# Side-chain replacements in an antibody Fv against a Bacteroidales amidase

The target is N-acetylmuramoyl-L-alanine amidase from Bacteroidales.

Target sequence: MRAFSFFAAFVFAYMASANPPLVIDYTSRVHLGYHAKPSRNVDIIVIHSTRCLDGDPYDVKCAIEVFQHYKVASHYMIDRQGNIYRLVAEKDIAYQAGRSVLPQNGRKMLNGSSIGIELLNSPTDPPTELQYKALAELVKDIKSRYPIKYIVGHNDIAPKRKTDPWLFDWQKFNSLIK

Starting Fv, with VH and VL each numbered sequentially: VH: QVQLTESGPGLVAPSQSLSITCTVSGFSLTSYAVHWVRQPPGKGLEWLVVILSDGTTYYNSALKSRLSISKDNSKSQVFLKMNSLQTDDTAMYYCARDGNDFYWGQGTTLTVSS VL: DIELTQSPATLSVTPGDSVSLSCRASQSVDDLLHWYQQKSHESPRLLIKYISISVSGIPSRFSGSGSGTDFTLSINSVETEDFGMYFCQQQVTAKSTFGGGTKLEIK

Folding the sequences together gives this model.
Amino acid sequence: MRAFSFFAAFVFAYMASANPPLVIDYTSRVHLGYHAKPSRNVDIIVIHSTRCLDGDPYDVKCAIEVFQHYKVASHYMIDRQGNIYRLVAEKDIAYQAGRSVLPQNGRKMLNGSSIGIELLNSPTDPPTELQYKALAELVKDIKSRYPIKYIVGHNDIAPKRKTDPWLFDWQKFNSLIK
Amino acid sequence: QVQLTESGPGLVAPSQSLSITCTVSGFSLTSYAVHWVRQPPGKGLEWLVVILSDGTTYYNSALKSRLSISKDNSKSQVFLKMNSLQTDDTAMYYCARDGNDFYWGQGTTLTVSS
Amino acid sequence: DIELTQSPATLSVTPGDSVSLSCRASQSVDDLLHWYQQKSHESPRLLIKYISISVSGIPSRFSGSGSGTDFTLSINSVETEDFGMYFCQQQVTAKSTFGGGTKLEIK
Repeated sequence: MRAFSFFAAFVFAYMASANPPLVIDYTSRVHLGYHAKPSRNVDIIVIHSTRCLDGDPYDVKCAIEVFQHYKVASHYMIDRQGNIYRLVAEKDIAYQAGRSVLPQNGRKMLNGSSIGIELLNSPTDPPTELQYKALAELVKDIKSRYPIKYIVGHNDIAPKRKTDPWLFDWQKFNSLIK
Repeated sequence: QVQLTESGPGLVAPSQSLSITCTVSGFSLTSYAVHWVRQPPGKGLEWLVVILSDGTTYYNSALKSRLSISKDNSKSQVFLKMNSLQTDDTAMYYCARDGNDFYWGQGTTLTVSS
Repeated sequence: DIELTQSPATLSVTPGDSVSLSCRASQSVDDLLHWYQQKSHESPRLLIKYISISVSGIPSRFSGSGSGTDFTLSINSVETEDFGMYFCQQQVTAKSTFGGGTKLEIK
């Protein structure tokens, strides 16, 4: 990051936010489903799990290539070491929720109003402590910029289709973002 | 060069207990889960139990009262115990590393016979 | 535990026939559904992983499809070496259960 850290600290202090997490920007390298927007209203965060389908399941480039092949997306991916990658700009719509319904109120078409975050993990390998920390920091930063009302798993909004996030400890996560 | 090798007693009397060891190489038990699966002669595969990298365990619900799994990370060994053996516990017993797909051991035969 | 129900239990065919084997899950298994072949007196052999990805060295006549809870293994133009048992497996939970199998036999 080529940030003027001193200047950035003044800006973030005015917004009552802690230091934003370090994010590795891959938006110029990923050409996944988007609808470019000048802005949009976001009130949902959807948490996902994914992995590469061959070789090292946690290879970040491979996991992104899987998204490219299946023409799906998410805004962020968090690797096993807690590094955060931005894949789609937050203002743009990522095709990450699919056919889905918000259980709290029956709302559909959730891609348009949500930010998707992918954890690299598996059904037998829970997110790491570094991943929980990075996720919590990222979610707090997103909440400082958007009026987030719902934080849900992909399986919560598409229970007949999806099972992720795998082995996700909601109690631990909720305590970290308090 | 991932490898899993099962070793067990071969023949056991009914009502006795089974103890089978899976010795692994080419990967760490702190990084991968290991499963046990059995196959009775002429029948299908039956998943038994898994131990995760962090030591968490999940059991086949129908067999849970008779099964236990443990491991020794430093010795690269996973241990299966099964109590109250009956003749229908006769099977090939496999251990397998989890991952994108299972990486199987070659299996060891258990015969439960009076 | 997630149950996988395979049908039919037995499928009798002549070499050259094309067939479809069904696997149905008691709940969603996402895309974490695999197919194995097992010939008599042999260990299981992985054919298809993640619904439709062929394992290296598997003949192109084998293909997989499906989503959610309903999955199909297709064999186009069955060859004599294809006779044996076929199993589906789910990996969506830590309890990686198997289907009961379909026996493919010569008519």

All structures and binding effects described here are computed predictions, not measurements.

## Round 1: VL Q91T

VL Q91T, in CDR-L3, is predicted to improve binding greatly. The glutamine only grazes target R51 and P123, and the threonine keeps just the light touch on P123. Elsewhere, VH D101 comes close to target D54, hardly a favorable pairing. The contacts do not explain the gain, though a shorter side chain may let the neighboring loops settle better. This design becomes the incumbent.

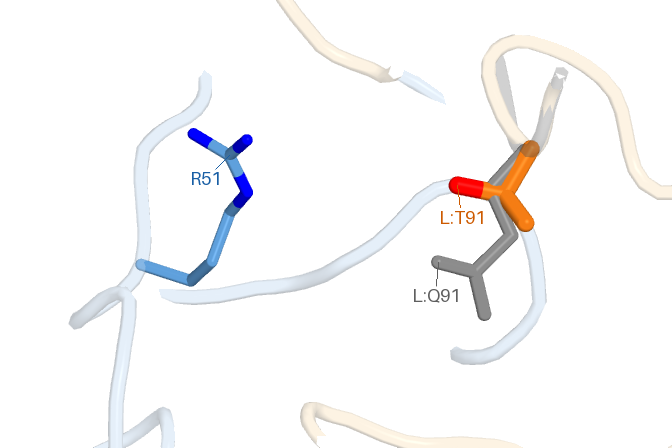
VL Q91T beside target R51, with the old side chain in gray, the new one in orange and the target in blue. Here and below, any dashes link polar atoms that lie close in one sampled model; the text goes by what most predictions agree on, which may be fewer bonds.

## Round 2: VL T93G

Predicted affinity decreases with VL T93G, also in CDR-L3. The threonine brushes target P123, and the glycine is just as marginal against P123 and T124. With so little direct contact at stake, the cost may come from a more flexible loop. VL T93 stays.

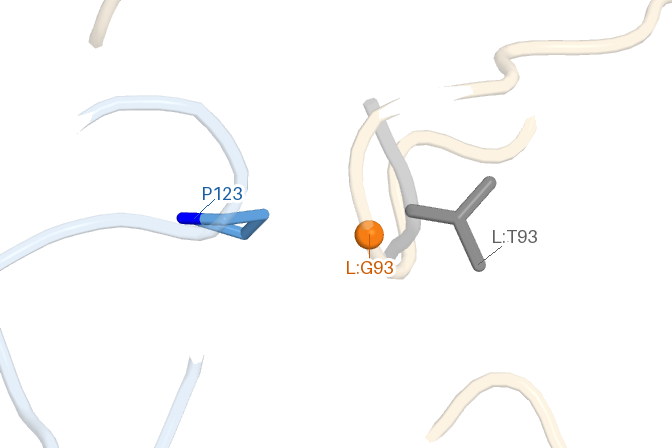
VL T93G near target P123.

## Round 3: VH N100D

In CDR-H3, VH N100D is predicted to be strongly deleterious. The asparagine hydrogen-bonds to the backbone of target C52 and G55 while lying against L53 and D54. With aspartate, the complex cannot be modelled reliably, so there are no new contacts to read. A plausible cause is that aspartate gives up the amide donor and brings a negative charge toward target D54 and D56. The incumbent stands.

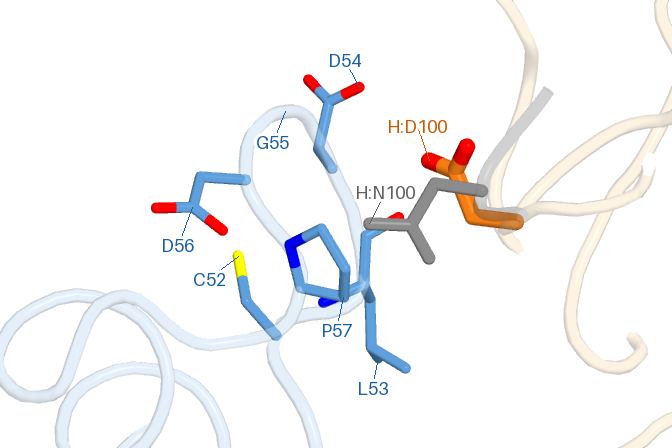
VH N100D and the target loop from C52 to P57.

## Round 4: VH N100P

VH N100P is expected to reduce affinity sharply. Proline still rests against target L53 and D54, but the hydrogen bonds to the C52 and G55 backbone are gone. A new bond from VL D30 to target T163 does not compensate, nor does parting VH D101 from target D54. Both replacements suggest that this loop needs the neutral amide, and the asparagine is retained.

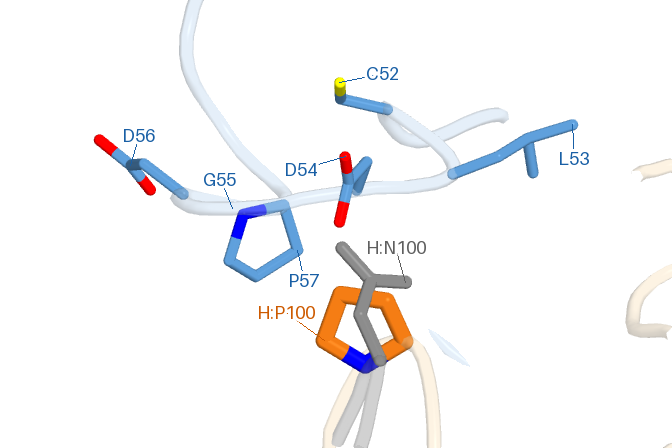
VH N100P alongside target C52, L53, D54 and G55.

## Round 5: VL V92N

The CDR-L3 replacement VL V92N is predicted to be neutral. Valine sits against target T163; asparagine preserves that contact and adds a hydrogen bond, while VL D30 picks up a bond to the T163 backbone. These bonds may only repay the cost of stripping water from the polar groups. The incumbent keeps its valine.

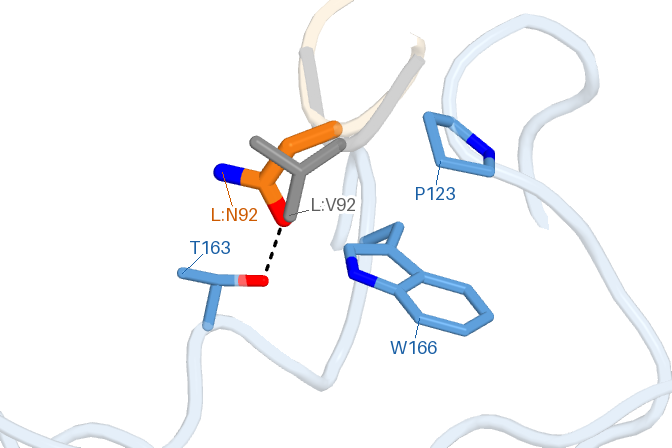
VL V92N with target P123, T163 and W166.

## Round 6: VH A33P

For VH A33P, in CDR-H1, the predicted effect is negative. Alanine and proline both make only glancing contact with target T124, and VL D30 gains a hydrogen bond to target T163. Nothing there accounts for the loss, but proline may strain the local backbone. It is not carried forward.

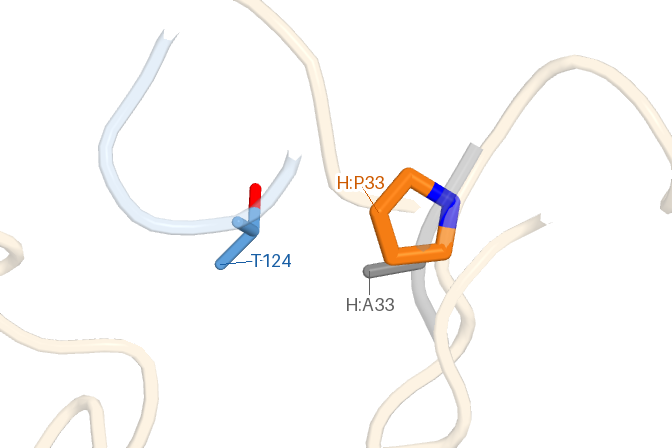
VH A33P next to target T124.

## Round 7: VH D54E

VH D54E, in CDR-H2, leaves predicted affinity about where it is. The aspartate scarcely reaches target P126, whereas the longer glutamate leans on it. That modest packing may be offset by the cost of ordering a more mobile side chain. The incumbent is unchanged.

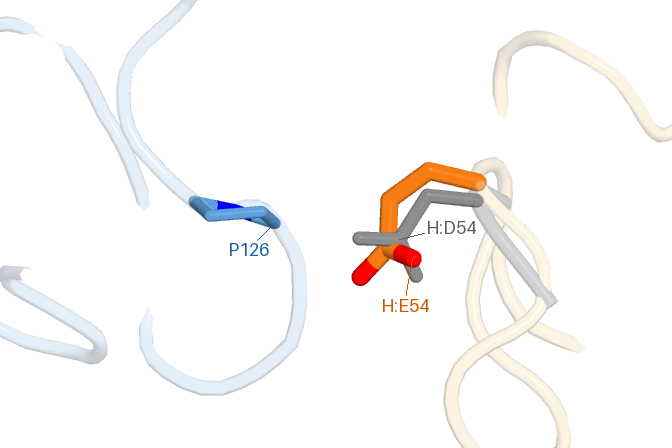
VH D54E near target P126.

## Round 8: VH D98E

VH D98E, in CDR-H3, is predicted to impair binding severely. Aspartate both packs against target T124 and hydrogen-bonds to it, while glutamate keeps only the packing. Since the charge is the same, the extra methylene probably carries the carboxylate out of bonding position. New packing and hydrogen bonds between VL D30 and target T163 do not rescue the design, and VH D98 stays.

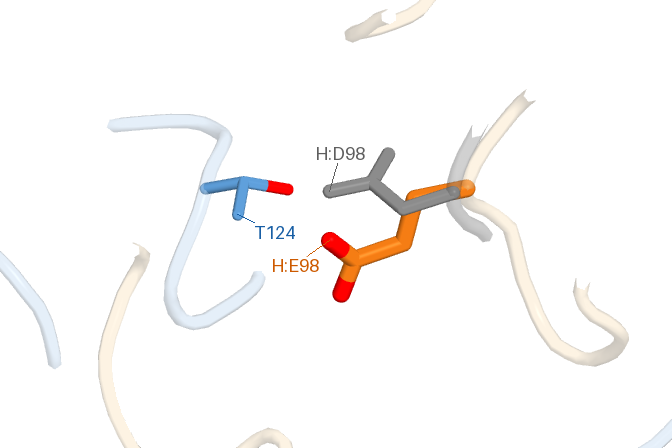
VH D98E beside target T124.

## Round 9: VL D31M

VL D31M, in CDR-L1, is expected to enhance affinity. The aspartate forms a salt bridge with target R51; methionine gives that up and lies against target L53 and Y70. Alongside this, VL Y50 gains a hydrogen bond to target R51, and VL S28 packs against target R161. Covering the nonpolar patch seems to be worth more than the ion pair, particularly when R51 has another polar partner. The design, carrying VL T91 and M31, becomes the incumbent.

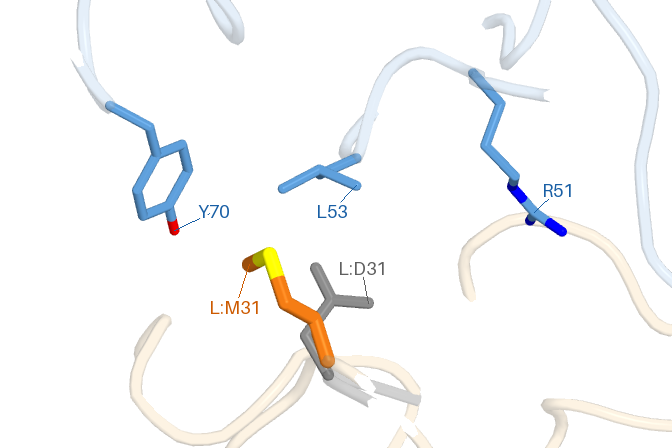
VL D31M with target R51, L53 and Y70.

## Round 10: VL Y50V

Predicted affinity decreases steeply with VL Y50V, in CDR-L2. Tyrosine hydrogen-bonds to target R51 and contacts L53. Valine holds on to L53 but has no polar group for R51, and VL L32 also loses its packing against target P123. Leaving the arginine without this partner is a likely part of the cost. The incumbent stands.

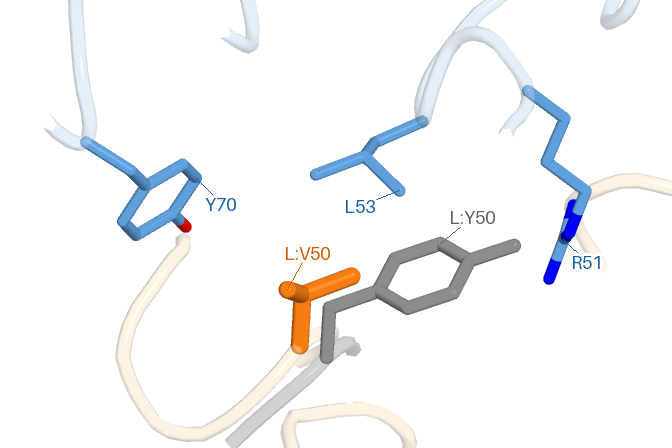
VL Y50V near target R51, L53 and Y70.

## Round 11: VL A94Y

VL A94Y, in CDR-L3, has a strongly negative predicted effect. The alanine just skims target P123 and T124, and the tyrosine variant yields no trustworthy binding geometry. There may simply be no room for an aromatic ring, although no specific clash can be assigned. The alanine is kept.

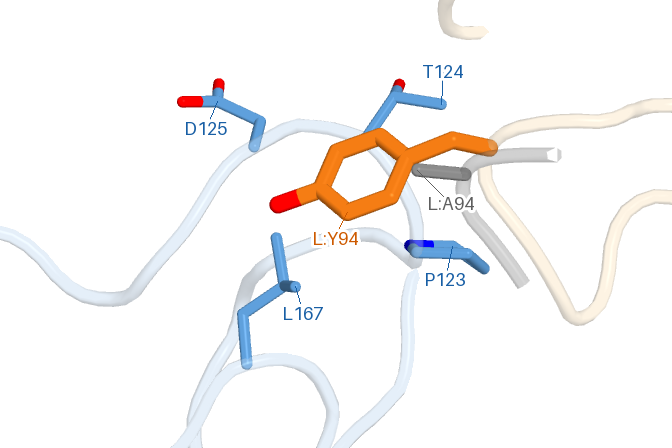
VL A94Y with target P123, T124, D125 and L167.

## Round 12: VL K49R

The framework replacement VL K49R is expected to make little difference to affinity. Lysine and arginine each form a salt bridge with target D54, which suggests that either shape can present the positive charge. The incumbent retains lysine.

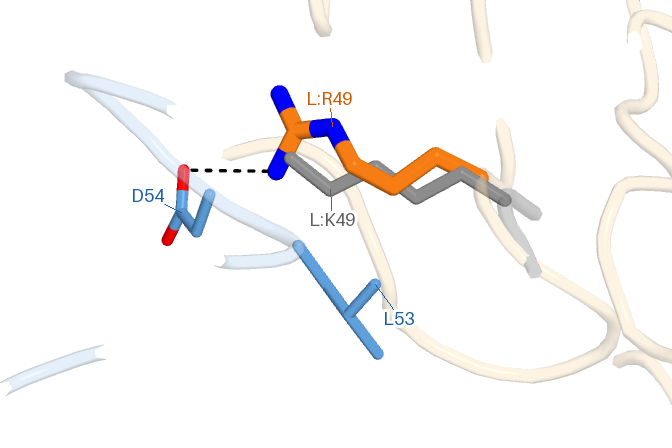
VL K49R beside target L53 and D54.

## Round 13: VH D98N

VH D98N is predicted to impair binding. Asparagine preserves the hydrogen bond to target T124 but loses the packing, the reverse of glutamate and with a smaller penalty. Elsewhere, target R51 loses its bond to VL Y50 and gains contact with VL L32. Of the residues tried, only aspartate both bonds to and packs against T124, which may explain its advantage. It remains in place.

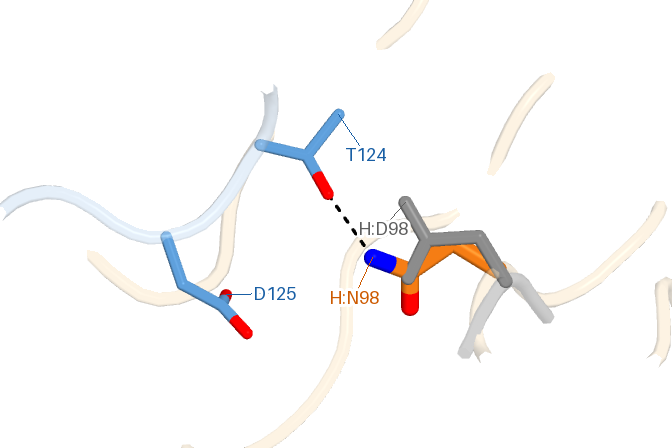
VH D98N near target T124 and D125.

## Round 14: VL V92D

The predicted effect of VL V92D is neutral. Aspartate keeps valine's contact with target T163 and adds hydrogen bonds to it through both backbone and side chain. VH Y58 now meets target L167, while VL L32 slips away from target P123. As with asparagine, extra polar contacts bring no net predicted gain, and the replacement is not adopted.

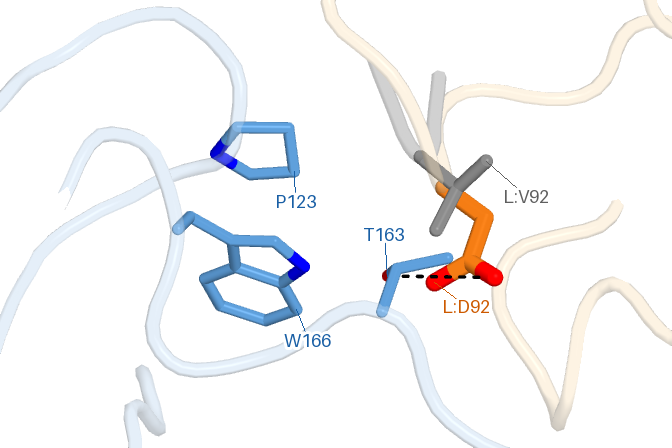
VL V92D with target P123, T163 and W166.

## Round 15: VL Y50W

VL Y50W is predicted to be highly deleterious. Tryptophan lies against target R51 and L53 but does not reproduce tyrosine's hydrogen bond to R51. VH N100 also loses its bond to the target C52 backbone, perhaps because the larger ring shifts that loop. A smaller and a larger residue have both fared poorly, pointing to tyrosine's particular combination of reach and hydroxyl. The incumbent stands.

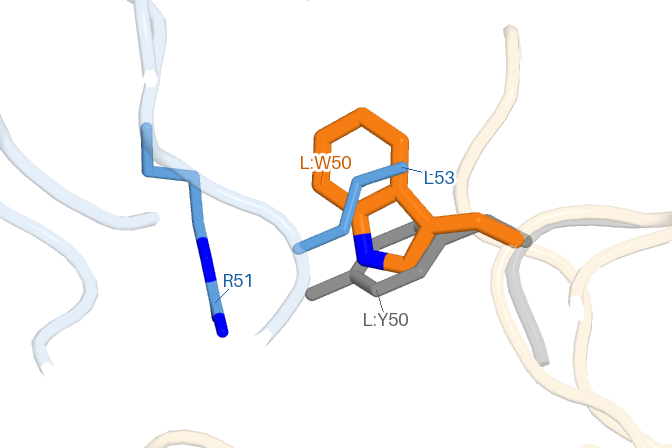
VL Y50W beside target R51 and L53.

## The resulting design

The best design overall is the incumbent from round 9. It carries VL Q91T and VL D31M, and is predicted to bind far better than the starting Fv, with a confidently modelled interface.

Final sequence: VH: QVQLTESGPGLVAPSQSLSITCTVSGFSLTSYAVHWVRQPPGKGLEWLVVILSDGTTYYNSALKSRLSISKDNSKSQVFLKMNSLQTDDTAMYYCARDGNDFYWGQGTTLTVSS VL: DIELTQSPATLSVTPGDSVSLSCRASQSVDMLLHWYQQKSHESPRLLIKYISISVSGIPSRFSGSGSGTDFTLSINSVETEDFGMYFCQQTVTAKSTFGGGTKLEIK

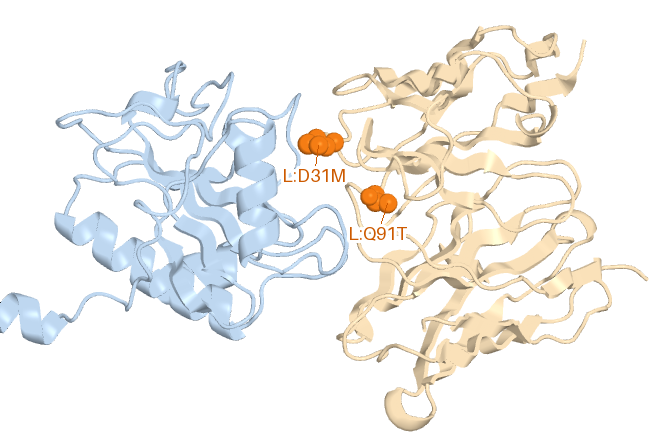
The whole final complex, with the target in pale blue, the binder in pale orange and the side chains changed by VL Q91T and D31M as orange spheres.

## What this target wants from a binder

The modelled site consists mostly of loops. Along target R51 to G55, the predictions favor well-placed polar groups: an asparagine amide at VH 100 for the backbone, and a tyrosine at VL 50 for R51. Either lysine or arginine at VL 49 can pair with target D54. Target L53 takes nonpolar contact from VL Y50, I53 and M31, and that methionine, which also reaches the helical target residue Y70, is preferred to a salt-bridging aspartate.

At target T124, the predictions favor aspartate at VH 98, with VH L52 packing alongside. Nearby, lightly contacting positions matter too: threonine is preferred at VL 91 and 93, and alanine at VL 94 and VH 33. VL L32 covers target P123 and W166, and VL S28 and D30 engage target R161 and K162, though these binder positions are untested. VL 92 and VH 54 tolerate the replacements tried, without predicted gain.

The predictions argue against aspartate or proline at VH 100, lengthening or neutralizing VH D98, and trading the hydrogen bond of VL Y50 for packing alone. They also disfavor glycine at VL 93, proline at VH 33 and a bulky ring at VL 94.